The binder covers a patch of an invasion associated locus B family protein from Erythrobacteraceae, formed by two short helical stretches and neighbouring loops. Hydrophobic side chains and exposed backbone lie there among charged residues. All structures and binding effects described here are computed, not measured.

Target sequence: MKPIYLQVTAAIAAGLGLSASAACAQQPATQPPQQTAAPDDMSWNDAPQTKGDWVYRTAGSESFAEFHSPTREMLFQMNCTADRQIFIAAASSTLAEGAITIRTETQARTLSAAAREGWRVAVLRPSDPLLDAMAITKGRFAVEMAGQPSLYLPAWAEVTRVIEDCR

Starting binder: QKEDSDIFSRYFNAIKYLYERLSRDPNSPDYKDLKKFSKDFLKKNPEEFDKLRDLLLKTKDPKDKRKFLRFFRKYQELDRKIYKQ

One side of the patch presents the target's Asp132, Ile136 and Lys138; the other runs from Ala155 to Arg167. The binder meets it with its third and fourth helices. Each trial mutates the current lead, initially the starting binder, and is compared with it.

## Trial 1: Position 65

Mutating the binder's Lys65 to Leu sends computed binding sharply down. This fourth-helix lysine forms a salt bridge with the target's Asp132, which uncharged leucine cannot do. That loss is a plausible cause, although the variant has no reliable pose to inspect.

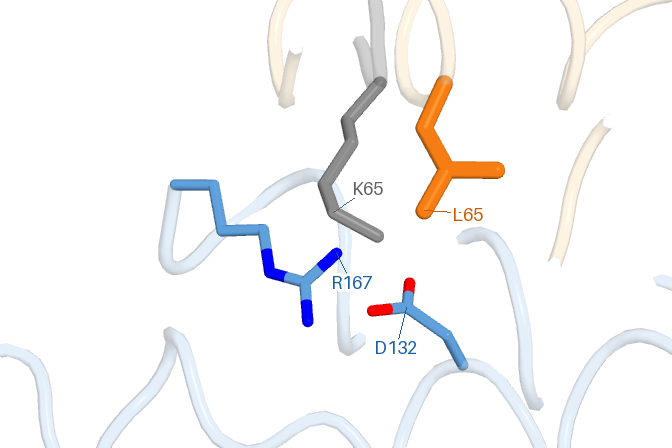
Lys65 to Leu near the target's Asp132 and Arg167, with the old side chain gray, the new one orange and target residues blue. Dashes in these pictures mark polar contacts in a single prediction; the description keeps to bonds found in a majority of the models.

## Trial 2: Positions 69, 72 and 76

Leu69 to Ala, Phe72 to Leu and Gln76 to Pro, all in the fourth helix, together come out far behind in the prediction. Originally, Leu69 rests against the target's Thr160, Glu164 and Arg167, and Phe72 against Ile136. Gln76 hydrogen-bonds to the target's Thr160 and the backbone of Ala135 and Ala155.

Smaller side chains may leave gaps, and proline both lacks glutamine's hydrogen-bonding amide and disrupts helices. The variant's placement is uncertain, and no single mutation can be blamed.

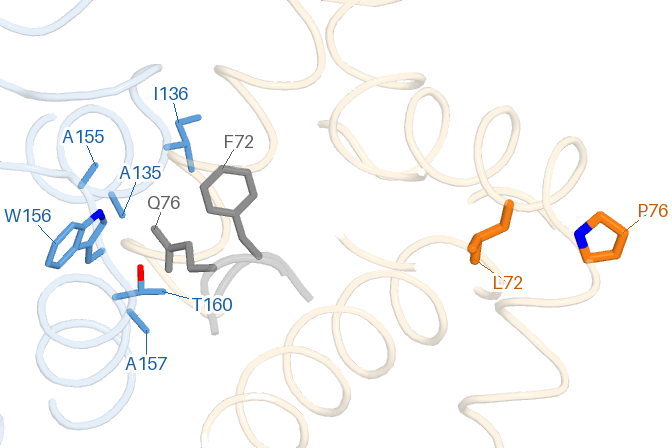
Gln76 to Pro and Phe72 to Leu, overlaid on the earlier pose, near the target's Ala135, Ile136, Ala155 and Thr160.

## Trial 3: Position 53

Arg53 to Phe is predicted to destabilize the complex greatly. From the third helix, the arginine pairs with the target's Glu105, hydrogen-bonds to the backbone of Ile136, and lies against Ile136 and Lys138. Phenylalanine offers bulk without a polar tip, which may explain why no dependable pose emerges.

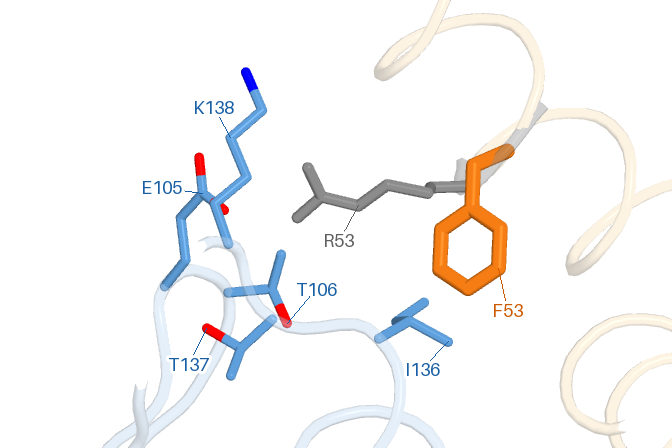
Arg53 to Phe, overlaid on the earlier pose, near the target's Glu105, Ile136 and Lys138.

## Trial 4: Position 68

With Phe68 to His, computed binding is essentially unchanged, and the current lead stays. Neither ring makes lasting contact with the target from this fourth-helix position. The binder's Leu69 and Gln76 shift their packing a little, to no apparent effect.

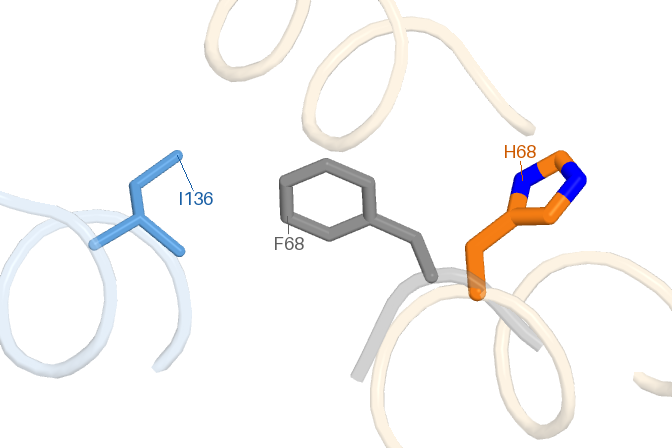
Phe68 to His near the target's Ile136.

## Trial 5: Positions 57, 69 and 70

Computed binding goes far down with Leu57 to Ile, Leu69 to Ala and Arg70 to Thr. Leu57, in the third helix, normally packs against the target's Asp132 and Ile136, while Arg70 only grazes Glu164. Isoleucine's branching suits helices less well, and alanine lacks Leu69's reach. Either could matter, but the resulting pose is too uncertain to tell.

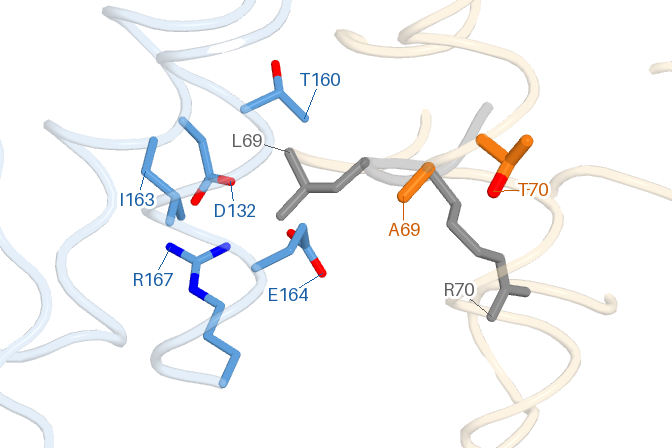
Leu69 to Ala and Arg70 to Thr near the target's Thr160, Glu164 and Arg167.

## Trial 6: Positions 50, 57 and 84

The combination of Asp50 to His, Leu57 to Gly and Lys84 to Trp comes out behind in the prediction. It removes the charges that pair the binder's Asp50 with the target's Lys138, and the binder's Lys84 with the target's Asp53. Glycine also gives up Leu57's packing and tends to loosen helices. No trustworthy pose results, and these effects cannot be separated.

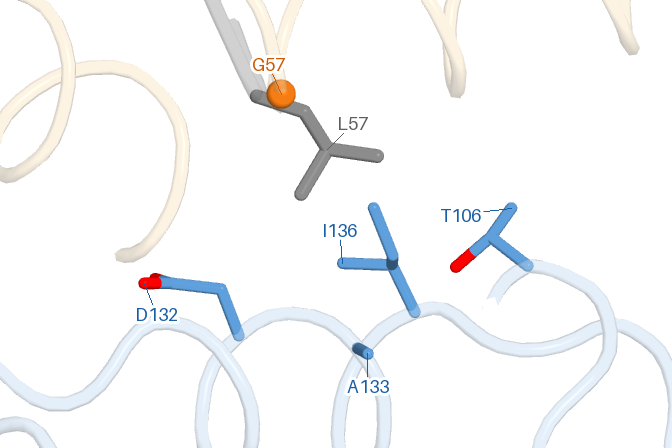
Leu57 to Gly near the target's Thr106, Asp132, Ala133 and Ile136.

## Trial 7: Positions 69, 73 and 76

Leu69 to Glu, Arg73 to Val and Gln76 to Tyr are together predicted to destabilize the complex severely. Arg73 ordinarily stretches along the target's Ala157, Thr160 and Arg161 and pairs with Glu164; valine has neither the length nor the charge. The new glutamate could repel the target's Glu164, and tyrosine may not fit where Gln76 hydrogen-bonds. These remain inferences, since the variant cannot be placed reliably.

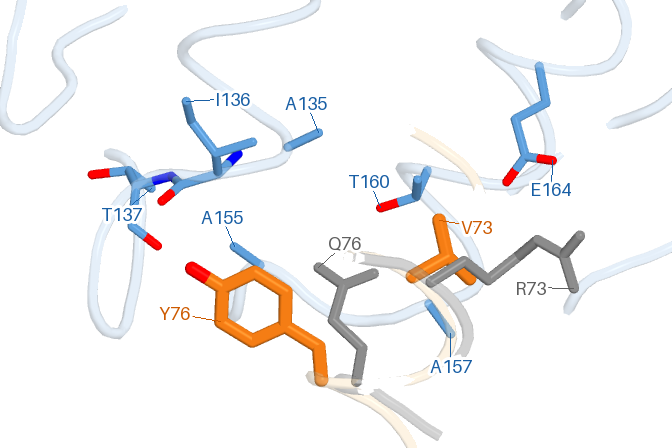
Gln76 to Tyr and Arg73 to Val, overlaid on the earlier pose, near the target's Ala135, Ala155, Thr160 and Glu164.

## Trial 8: Position 53

Computed binding goes down when Arg53 becomes Ile, and the pose is again uncertain. Like phenylalanine, isoleucine cannot supply arginine's charge or its side-chain hydrogen bonds. Both results suggest that hydrophobic contact alone is insufficient beside the target's Ile136.

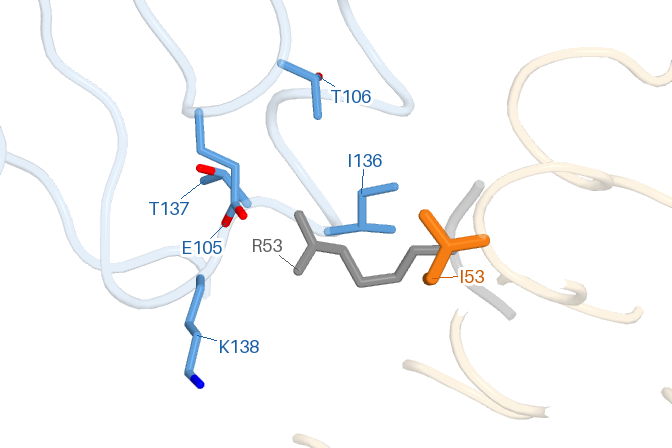
Arg53 to Ile near the target's Glu105, Ile136 and Lys138.

## Trial 9: Position 37

Phe37 to Glu comes out ahead in the prediction and becomes the current lead. Neither side chain makes sustained target contact from this second-helix position. Elsewhere, the binder's Leu69 trades the target's Arg167 for Ile163, and Arg53 loses its salt bridge to Glu105, so that pairing appears dispensable. The contacts do not explain the gain.

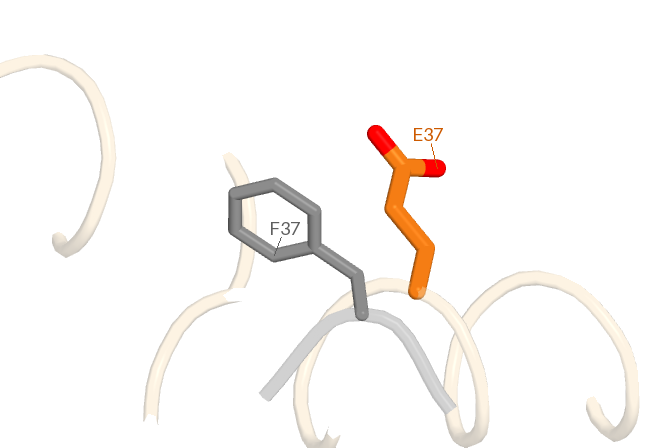
Phe37 to Glu with the two binders superimposed and no target residue close enough to draw.

## Trial 10: Positions 69, 72 and 77

With Leu69 to Ala, Phe72 to Gln and Glu77 to Gly, computed binding drops steeply. In the current lead, Leu69 contacts the target's Thr160, Ile163 and Glu164, Phe72 covers Ile136, and Glu77 only brushes Ala157. Lost hydrophobic packing and a more flexible helix could both contribute, though no credible pose shows which matters.

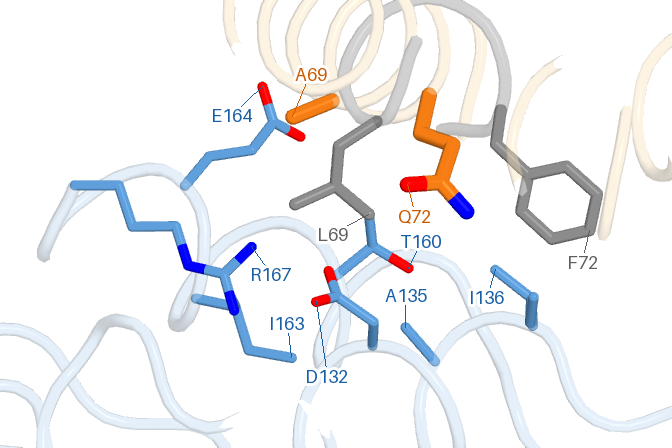
Leu69 to Ala and Phe72 to Gln, overlaid on the earlier pose, near the target's Ile136, Thr160, Ile163 and Glu164.

## Trial 11: Positions 64, 80 and 83

Asp64 to Leu, Arg80 to His and Tyr83 to Asn are together predicted to stabilize the complex greatly, and all are carried forward into the current lead. Of these fourth-helix positions, only 80 consistently touches the target. Histidine keeps arginine's contact with the target's Trp156 but gives up the salt bridge to Glu158. The binder's Leu69 also moves from Ile163 back to Arg167.

A compact ring may suit the tryptophan, or the other mutations may act through the binder's fold. None can be credited individually.

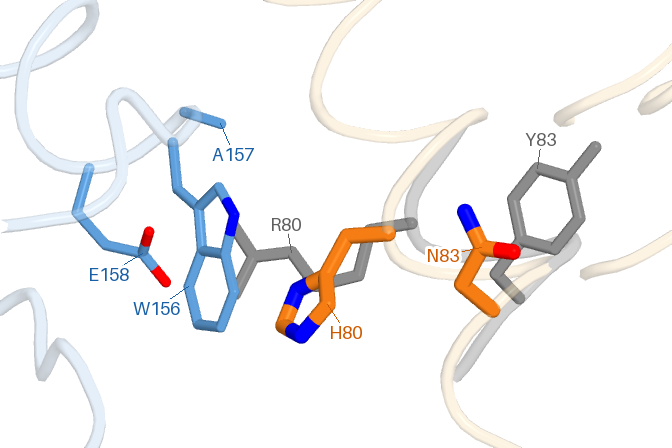
Arg80 to His and Tyr83 to Asn near the target's Trp156, Ala157 and Glu158.

## Trial 12: Positions 5, 65 and 70

Ser5 to Tyr, Lys65 to Leu and Arg70 to Lys leave the binder behind in the prediction. Position 5, in the first helix, stays off the interface, and position 70 still skims the target's Glu164. Leu65 replaces the Asp132 salt bridge with glancing contacts, while the binder's Leu56 and Leu57 lose contact with Asp132 and Ala133, respectively. The missing charge pair is the likeliest cause.

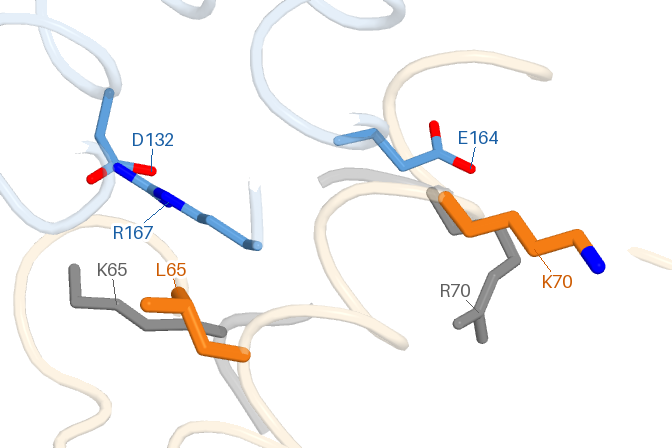
Lys65 to Leu and Arg70 to Lys near the target's Asp132, Glu164 and Arg167.

## Trial 13: Position 65

Lys65 to Leu alone, now tested on the current lead, lowers computed binding. Leucine packs against the target's Asp132 but cannot balance its charge. With the same direction of change in two backgrounds, the salt bridge seems worth more than simple packing.

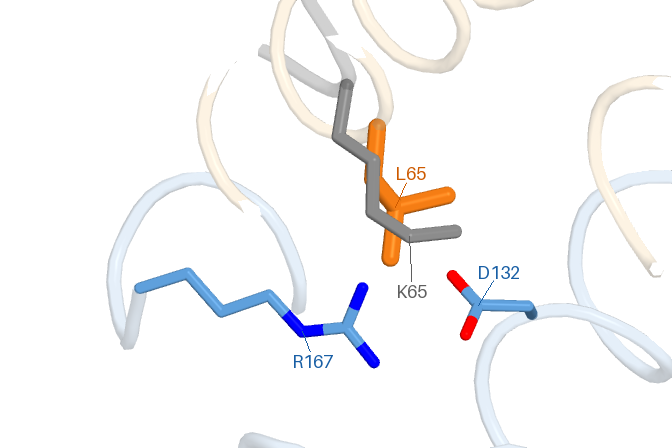
Lys65 to Leu near the target's Asp132 and Arg167.

## Trial 14: Positions 43, 44 and 70

Lys43 to Glu, Lys44 to Ala and Arg70 to Lys come out level in the prediction and are not kept. Positions 43 and 44, in the second helix, have no persistent target contact before or after. Lys70 preserves arginine's charge and its marginal contact with the target's Glu164.

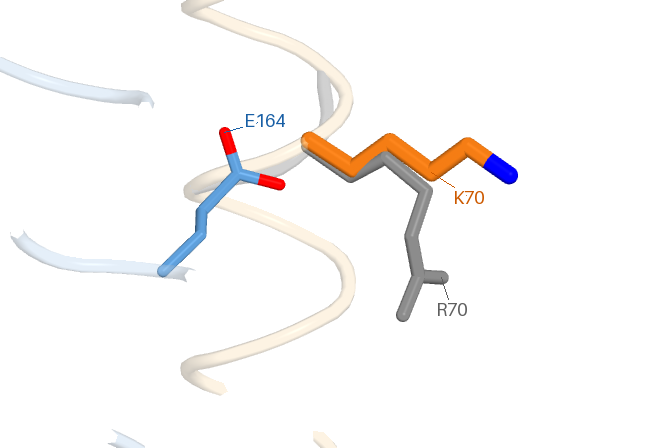
Arg70 to Lys near the target's Glu164.

## Trial 15: Position 50

Asp50 to Tyr is predicted to destabilize the complex strongly. The third-helix salt bridge to the target's Lys138 disappears, and tyrosine finds no steady partner. The binder's Arg53 also stops packing against Lys138, and Leu57 slips off Asp132 and Ala133. Contacts gained elsewhere, including Arg53 with the target's Glu105, do not compensate. The aspartate probably helps hold this helix in position.

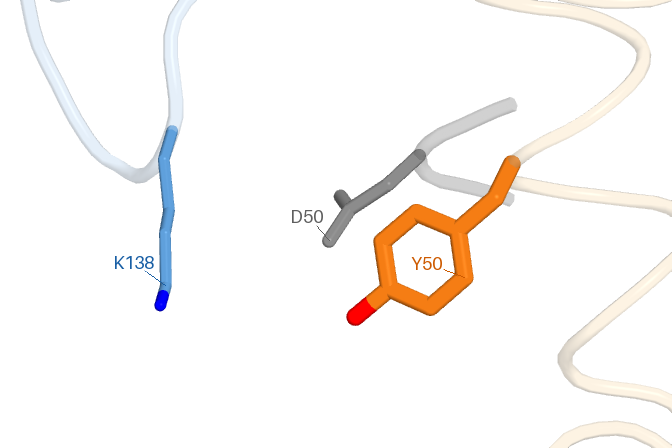
Asp50 to Tyr near the target's Lys138.

## Trial 16: Position 5

Ser5 to Tyr by itself leaves computed binding about where it was, so it is not adopted. Neither residue engages the target, and a new contact between the binder's Arg66 and the target's Arg167 brings no evident benefit.

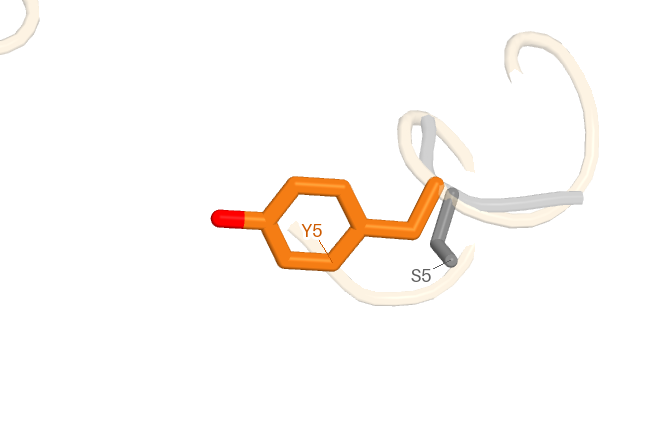
Ser5 to Tyr, with no target residue close enough to draw.

## Trial 17: Position 70

Arg70 to Lys alone makes no appreciable difference to computed binding, and the current lead stands. Either positive side chain just reaches the target's Glu164. Together with trials 13 and 16, this points to Lys65 to Leu as the source of the loss in trial 12.

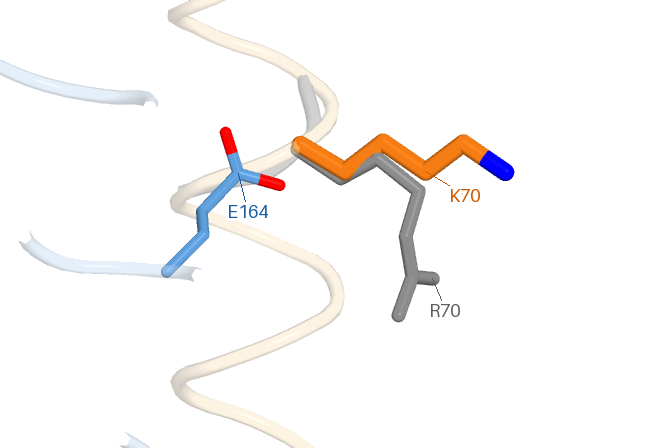
Arg70 to Lys near the target's Glu164.

## What the target wants

The best design is the one from trial 11, carrying Phe37 to Glu, Asp64 to Leu, Arg80 to His and Tyr83 to Asn. It comes out far ahead of the starting binder in the prediction, with a confidently modelled interface.

Final binder: QKEDSDIFSRYFNAIKYLYERLSRDPNSPDYKDLKKESKDFLKKNPEEFDKLRDLLLKTKDPKLKRKFLRFFRKYQELDHKINKQ

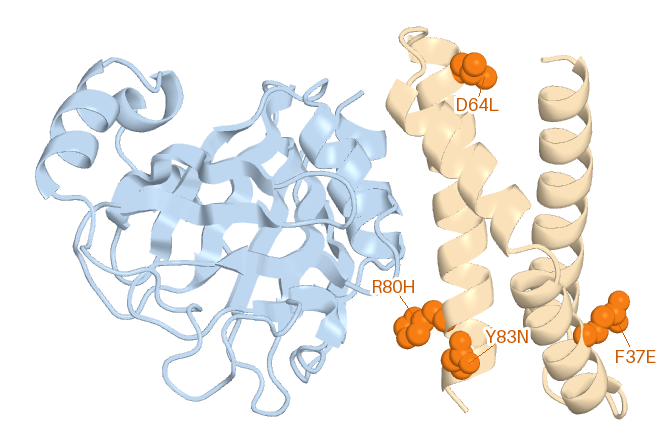
The final complex, with the target pale blue, the binder pale orange and side chains that differ from the start as orange spheres.

The predictions favor an acidic residue at binder position 50 facing the target's Lys138, a basic one at 65 facing Asp132, and arginine at 53 to hydrogen-bond with the Ile136 backbone. Single mutations support each of these.

They also favor keeping the hydrophobic Leu57 and Phe72 against the target's Ile136, Leu69 by Thr160, the long, positive Arg73 paired with Glu164, and the polar Gln76 bonded to Ala135, Ala155 and Thr160. The evidence is weaker here, because these positions change only in groups. Histidine at binder position 80 fits against the target's Trp156, though its own contribution is unknown.

Binder positions 5, 43, 44, 68 and 70 tolerate the substitutions tried, and changes away from the interface, as at 37, can help. The predictions argue against replacing the polar anchors at 50, 53 and 65 with hydrophobic residues, and against combinations that shrink the packing side chains or put glycine or proline into the contacting helices.